Biochemist: This site on a bacterial arylsulfatase regulatory protein mixes exposed hydrocarbon with charged side chains. How does a binder cover the one without stranding the other away from water? We begin with an 85-residue minibinder.

Target: MTRTEMLEIMKRLDARANGLLLTGASDIDLLGGMFDLMPDFKALLDSPYNGEIEANARRFPGLYRYGVMLSNVAEGIADGAIRVPR

Starting design: MSDGFLREFLIAAWKSKGASPEEKREAVVYLARRYMDSMGYNEETKERAIRRIREYLERGPEDPEEVAEEVLRILAEEKREQEAA

The predicted pose of the binder on its target:
């Protein structure tokens, strides 16, 4: 993977994350979106650029905000406030 | 590394306050199934992985971090077996 390819994946992820945020996605939709985005996340994390993800995530604010919202969903599940589908 | 998000949610599901043991098991199974759906597991592999996960969870493990690690280990092993076939 080249740096250009890494940035294109980041850009694609940011666009998809912004889409979820703009639609007013529920906690369950945010969780579902995580799985939809997961192949691209895996490609980034397995890349030589995995150490740069945080630095580049600030250039892609939708992706950063989505990560924060996912952490809040996980806390809600642990607290019993959010129910995982069966 | 790529399993970090799944790990966080598996831990959260297993320690969920107010959830019955059955609800916790089904939440973990749901997360594992969604992961496999997105990551290219075929139907035979998914069925086998889910069976192994359920068998493990019914033993009543207590530590959410150990549960998450065992589930992730099962998923990784099954993917390697699928790719080797």
């Amino acid at each position: 993977m080249t740096r250009t390819e890494m940035l294109e994946i980041m850009k694609r992820l940011d666009a998809r994350a912004n889409g979820l945020l703009l639609t007013g996605a529920s906690d369950i939709d945010l969780l579902g979106g995580m799985f939809d985005l997961m192949p691209d996340f895996k490609a980034l994390l397995d890349s030589p650029y995995n150490g740069e993800i945080e630095a580049n995530a600030r250039r892609f604010p939708g992706l950063y905000r989505y990560g924060v919202m996912l952490s809040n969903v996980a806390e809600g599940i642990a607290d019993g406030a959010i129910r995982v589908p069966r | 590394m790529s399993d970090g998000f799944l790990r966080e949610f598996l831990i959260a599901a297993w320690k969920s306050k107010g959830a019955s043991p059955e609800e916790k098991r089904e939440a973990v199974v749901y997360l594992a199934r969604r992961y496999m759906d997105s990551m290219g597991y075929n139907e035979e592999t998914k069925e086998r992985a889910i069976r192994r996960i359920r068998e493990y969870l019914e033993r009543g493990p207590e530590d959410p971090e150990e549960v998450a690690e065992e589930v992730l280990r099962i998923l990784a092993e099954e993917k390697r077996e699928q790719e080797a076939a």

Structural biologist: All the structures and binding effects here come from calculation, not experiment. At the start, the binder's first helix lies against target L31, M34 and the stretch from L70 to A78. Its second helix reaches from target V84 and P85 across to F35, M38, P39 and K42.

Biochemist: What happens with S2G and E8R in the binder?

Structural biologist: That candidate outperforms the start in silico and becomes the working design. On the first helix, R8 keeps glutamate's contact with target A74 and adds a hydrogen bond to S71. In the N-terminal loop, G2 only grazes target K42, where serine rested. The new bond may help, but the mutations aren't separated.

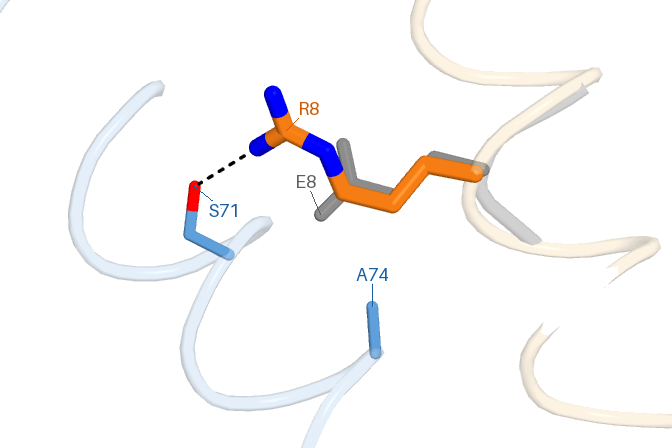
E8R beside target S71 and A74, with the old side chain gray, the new one orange and target residues blue. In every panel, a dashed line is a polar contact in that particular model; the discussion ignores those that don't recur across predictions.

Biochemist: And Y30M, on the second helix?

Structural biologist: It is strongly disfavored by the calculation. Tyrosine lies against target V84 and P85, and with methionine the binder has no reliable placement. I infer that a flat ring covers this valine and proline better than a flexible chain does.

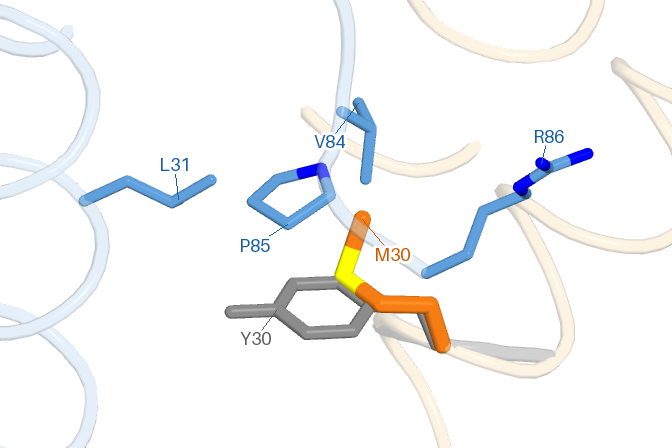
Y30M laid onto the earlier design's pose, with target L31, V84, P85 and R86.

Biochemist: How about F5H, on the first helix?

Structural biologist: It scores far below the working design. F5 contacts target M34, G67 and L70, whereas the histidine variant gives no dependable complex. Histidine keeps a ring, but its polar nitrogens probably suit this oily patch poorly.

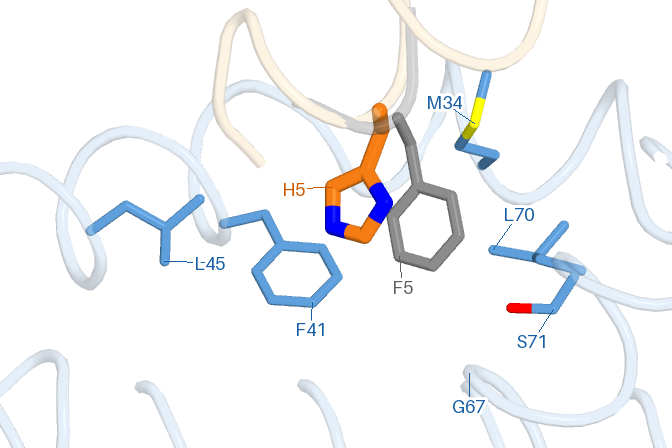
F5H overlaid on the earlier pose, with target M34, F41, L45, G67, L70 and S71.

Biochemist: What about L6K with E26M?

Structural biologist: Together they are predicted to impair binding severely. Binder L6 normally meets target F35, and E26, on the second helix, meets target R86; the candidate's docking is uncertain. Putting charge beside phenylalanine or removing an acid near arginine could each be costly.

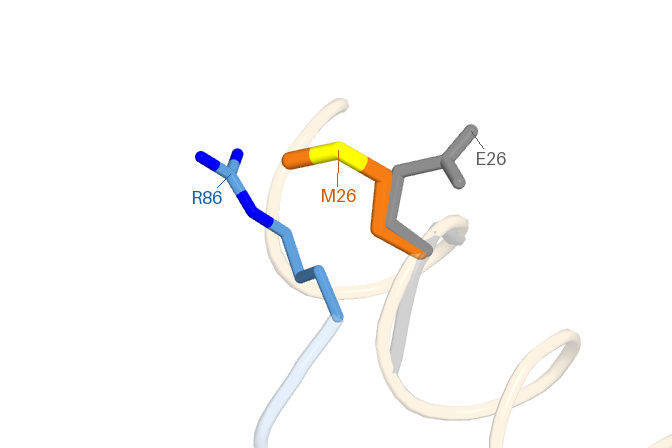
E26M superimposed on the earlier pose, beside target R86.

Biochemist: Suppose we combine R8M and S16Q.

Structural biologist: The pair is predicted to improve binding, and both are carried forward. M8 gives up the hydrogen bond to target S71 but lies along L70, S71 and A74. In the loop after the first helix, Q16 loses serine's bond to the target I77 backbone and makes only light contact. Wider nonpolar coverage by methionine may outweigh those losses, though neither mutation is tested alone.

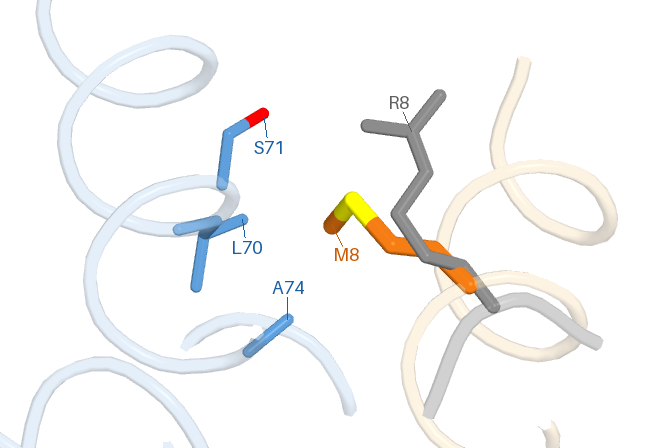
R8M with target L70, S71 and A74.

Biochemist: What do A12T and S38L do?

Structural biologist: They underperform badly in silico. A12, on the first helix, nestles against target A74, I77 and A78, while S38, on the second, hydrogen-bonds to the target F35 backbone. No trustworthy arrangement emerges afterward. Both replacements add bulk and leucine has no hydroxyl, so either might be responsible.

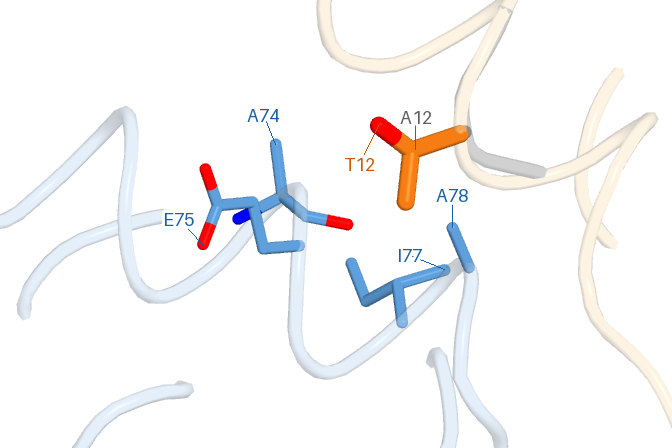
A12T placed on the earlier pose, with target A74, E75, I77 and A78.

Biochemist: And M1V together with A13L?

Structural biologist: That candidate scores below the working design. Valine loses the terminal methionine's contacts with target F41 and L45. On the first helix, L13 reaches target I77 and V84, where alanine only skims I77, but binder L6, A12 and A27 each lose contact elsewhere. The local gain may come at the price of a shifted fit.

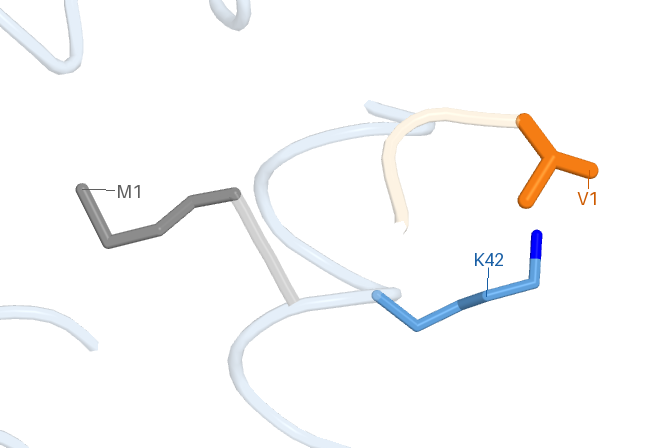
M1V near target K42, with the old binder laid onto the new pose.

Biochemist: How does D3W with F9V fare?

Structural biologist: It is predicted to diminish binding. F9, on the first helix, sits among target L31, M34, L70, V73, A74 and I77; valine merely brushes part of that patch. Binder position 3, in the loop, has little contact either way, so I suspect the lost ring, without being able to isolate it.

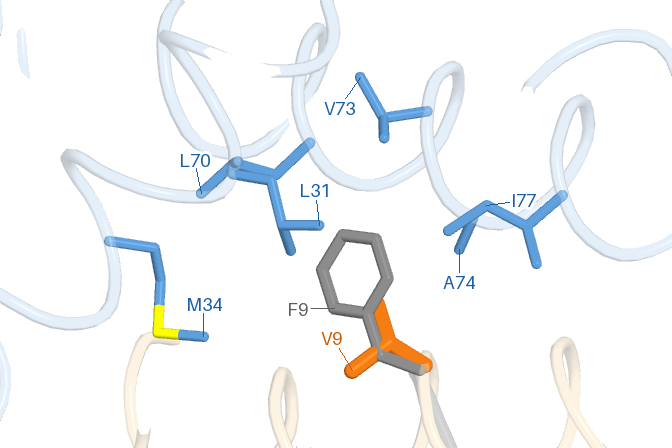
F9V among target L31, M34, L70, V73, A74 and I77.

Biochemist: What about R34S and M39R, both on the second helix?

Structural biologist: The calculation disfavors them heavily. Binder R34 leans on target F35, and binder M39 on target M38, P39 and K42. The new contacts are too uncertain to read. Serine may uncover the aromatic ring, or arginine may bring unwelcome positive charge toward that lysine.

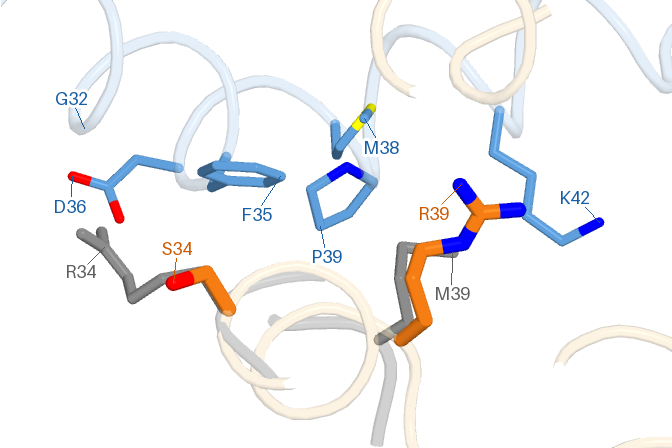
M39R and R34S with target G32, F35, D36, M38, P39 and K42.

Biochemist: And A13K plus S38E?

Structural biologist: They score far below the working design. K13 contacts target I77 and hydrogen-bonds to the backbone of V84 and R86, but binder A27 and Y30 lose their hold on V84. E38 forfeits serine's bond to target F35 and sits close to target D36. Repulsion between the acids and disturbed packing are both plausible causes.

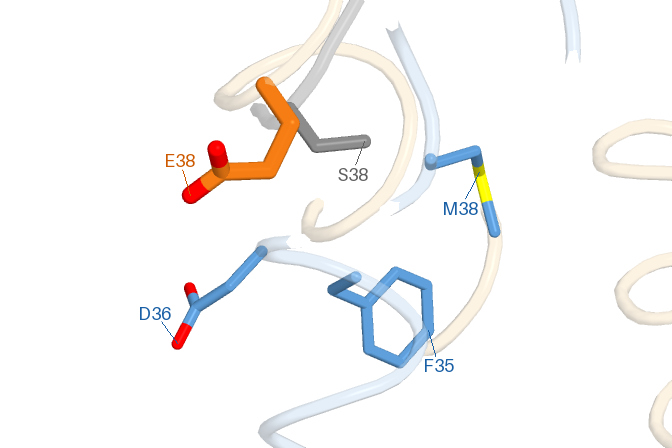
S38E beside target F35, D36 and M38.

Biochemist: What does F5L give?

Structural biologist: It is predicted to boost binding, and it joins the working design. Leucine keeps target M34 but exchanges G67 and L70 for F41 and L45. Elsewhere, binder D3 gains a salt bridge to target K42, while binder S38 loses some contact with target F35. Taken with histidine, this suggests the position needs a well-fitting hydrophobic group and can do without a ring.

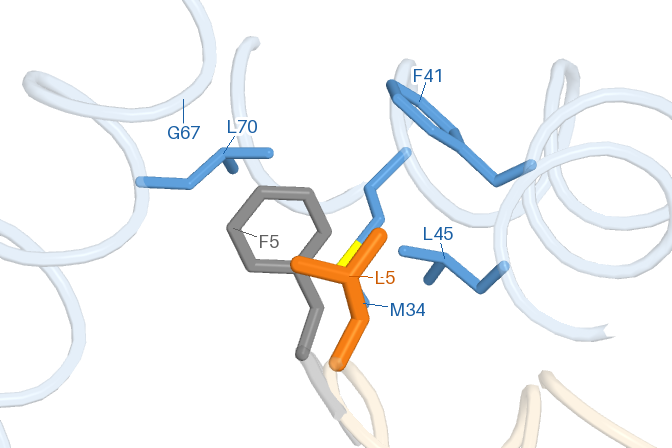
F5L with target M34, F41, L45, G67 and L70.

Biochemist: How about K17R and A19V, in the loop between those helices?

Structural biologist: Predicted binding is about the same, so neither is kept. Like lysine, R17 touches target D79 and makes a backbone-to-backbone hydrogen bond with A78, which needs no particular side chain. A19 hardly reaches target R83, and valine finds no lasting partner.

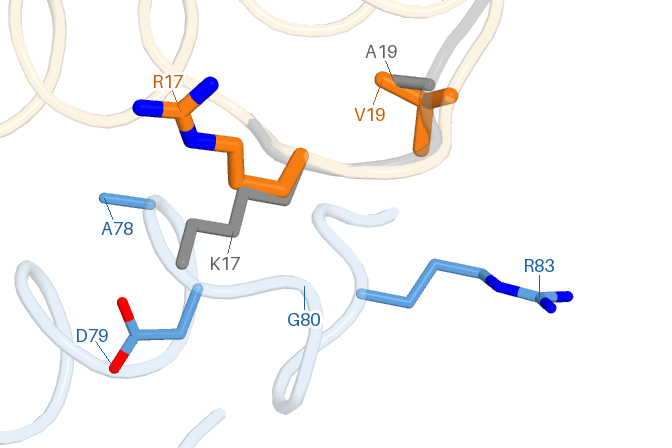
K17R and A19V with target A78, D79, G80 and R83.

Biochemist: And L6M, on the first helix?

Structural biologist: It scores roughly level with the working design, and leucine stays. Both side chains rest on target F35, so one hydrophobic chain apparently substitutes for another of similar size.

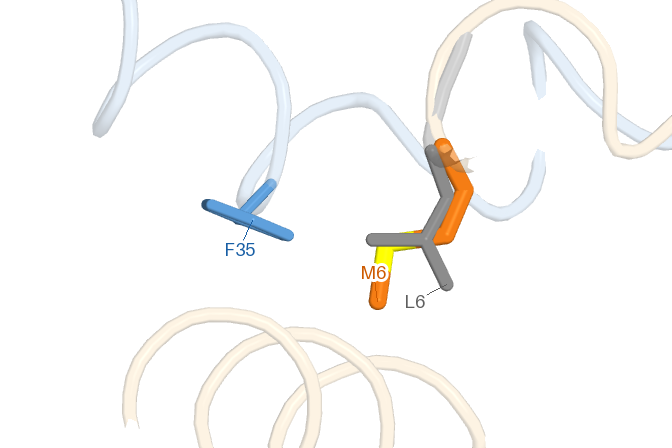
L6M next to target F35.

Biochemist: What comes of S38M with M39Q?

Structural biologist: That candidate underperforms by a wide margin in silico. The new methionine contacts target F35 and D36 but loses serine's bond to the F35 backbone. Glutamine only skirts target M38, P39 and K42, which binder M39 covers. Either the missing bond or the thinner hydrophobic cover could account for it.

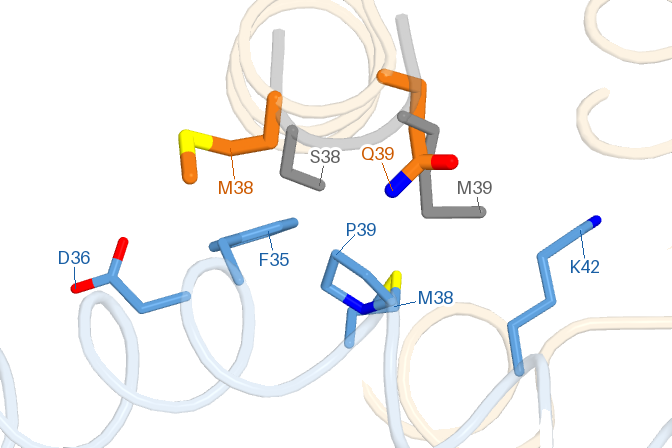
S38M and M39Q with target F35, D36, M38, P39 and K42.

Biochemist: What about E23D, on the second helix?

Structural biologist: The calculation shows no real preference, and it isn't adopted. Aspartate replaces a glancing contact with target R83 by a salt bridge to R86. Competition from water may leave that bridge with little net value.

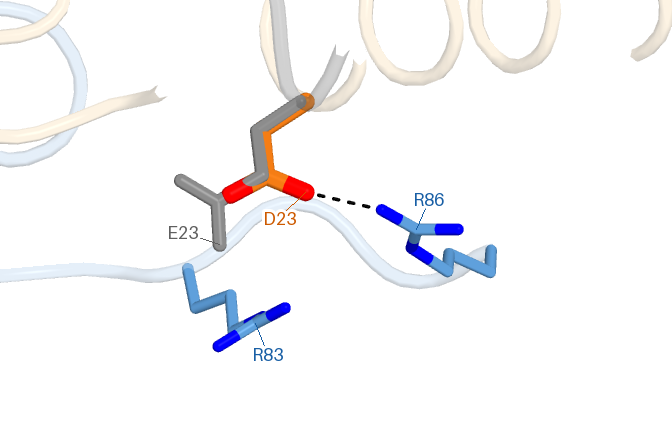
E23D with target R83 and R86.

Biochemist: And A27F, one turn along?

Structural biologist: It is predicted to impair binding. Phenylalanine keeps alanine's contact with target V84 and adds I77, while binder A12 loses target A78. Crowding is possible, but the contacts don't settle it, since that same loss accompanies the neutral L6M.

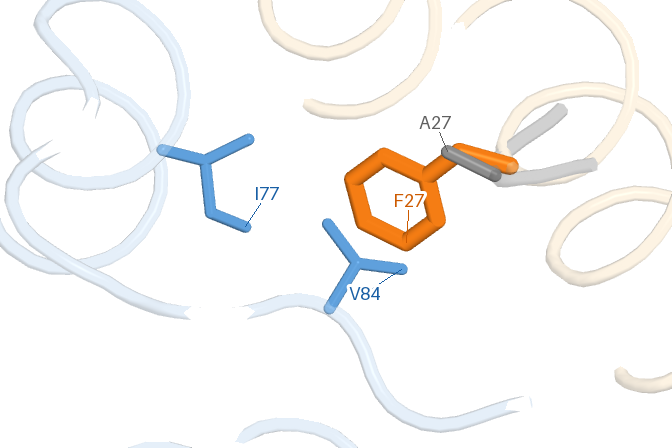
A27F against target I77 and V84.

Biochemist: How does A12I compare?

Structural biologist: It scores far below the working design. Isoleucine meets the same target A74, I77 and A78, but binder M8 loses target S71 and A74, and binder F9 loses target L70. The larger, branched side chain probably props the first helix away from the surface, which would fit the threonine candidate too.

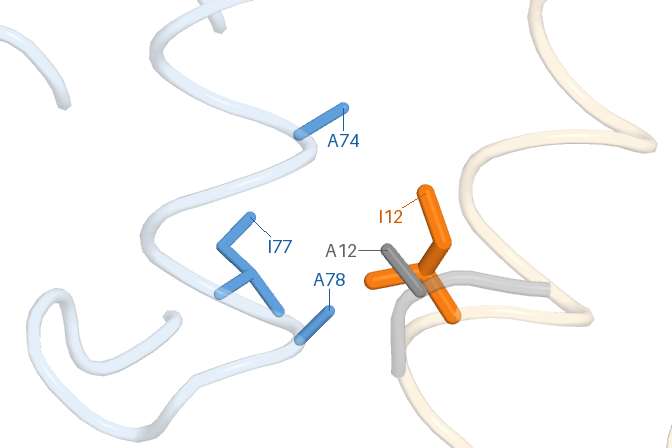
A12I with target A74, I77 and A78.

Biochemist: What does A13L do by itself?

Structural biologist: It is disfavored by the calculation. Leucine again reaches target I77 and V84, and binder Q16 gains hydrogen bonds to the target backbone at I77 and I82. Yet binder D3 loses its salt bridge, and binder L6 and A12 part from target F35 and A78, respectively. Extra bulk here seems to unsettle the rest of the interface.

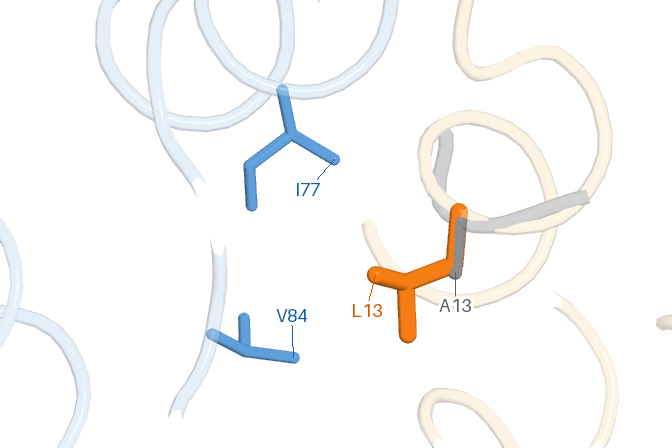
A13L beside target I77 and V84.

Biochemist: And A13L paired with Q16W?

Structural biologist: The pair is predicted to diminish binding sharply. L13 makes the same contacts, while tryptophan trades glutamine's hydrogen bond to target R83 for a place against V84, which binder A27 loses. The drop exceeds that for A13L alone, suggesting tryptophan adds a penalty in this combination.

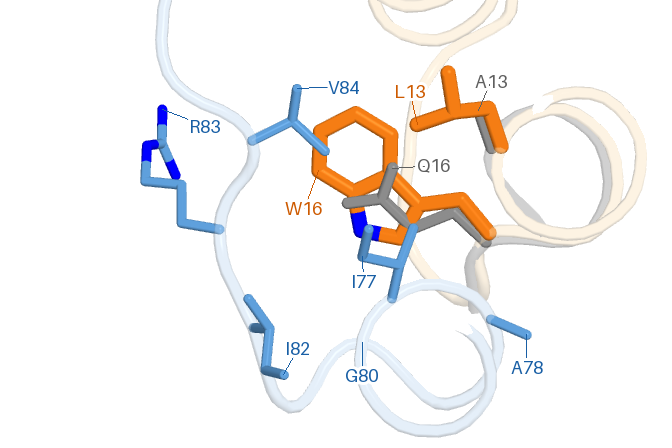
Q16W and A13L with target I77, A78, G80, I82, R83 and V84.

Biochemist: Which design comes out best overall?

Structural biologist: The one carrying S2G, F5L, E8M and S16Q relative to the start. It far outperforms the starting design in silico, and its interface is predicted with confidence.

Final design: MGDGLLRMFLIAAWKQKGASPEEKREAVVYLARRYMDSMGYNEETKERAIRRIREYLERGPEDPEEVAEEVLRILAEEKREQEAA

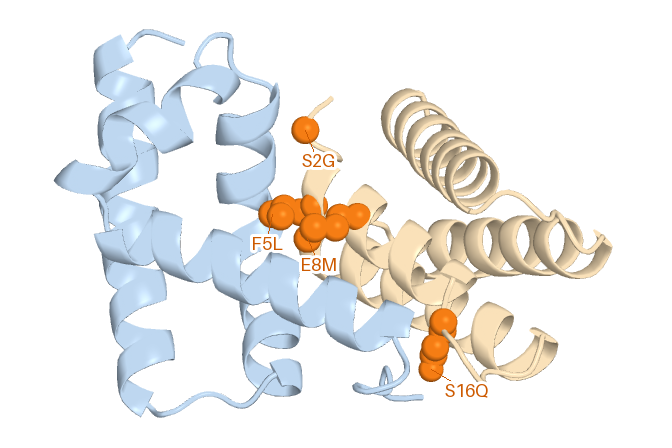
The whole final complex, with the target pale blue, the binder pale orange and side chains that differ from the start as orange spheres.

Biochemist: So what does this target want from a binder?

Structural biologist: The predictions favor a closely seated hydrophobic face. On the first helix, that means the ring of F9 in the patch around target L70 and I77, leucine at 5 toward target F41 and L45, and leucine or methionine at 6 against target F35. Methionine suits position 8, though its benefit is seen only alongside Q16. On the second helix, they favor aromatic Y30 over target V84 and P85. Paired mutations also point, less firmly, to a small hydrogen-bonding residue at binder 38 and a nonpolar chain at 39. Around the edge, binder D3, Q16 and the K17 backbone make polar links to target K42, R83 and A78, respectively.

The predictions also favor keeping alanine at binder 12, 13 and 27, especially 12. They argue against polar groups in the hydrophobic patches and, tentatively, an acid near target D36. An added contact or salt bridge doesn't ensure better predicted binding, so judge each mutation by what its neighbors lose as well.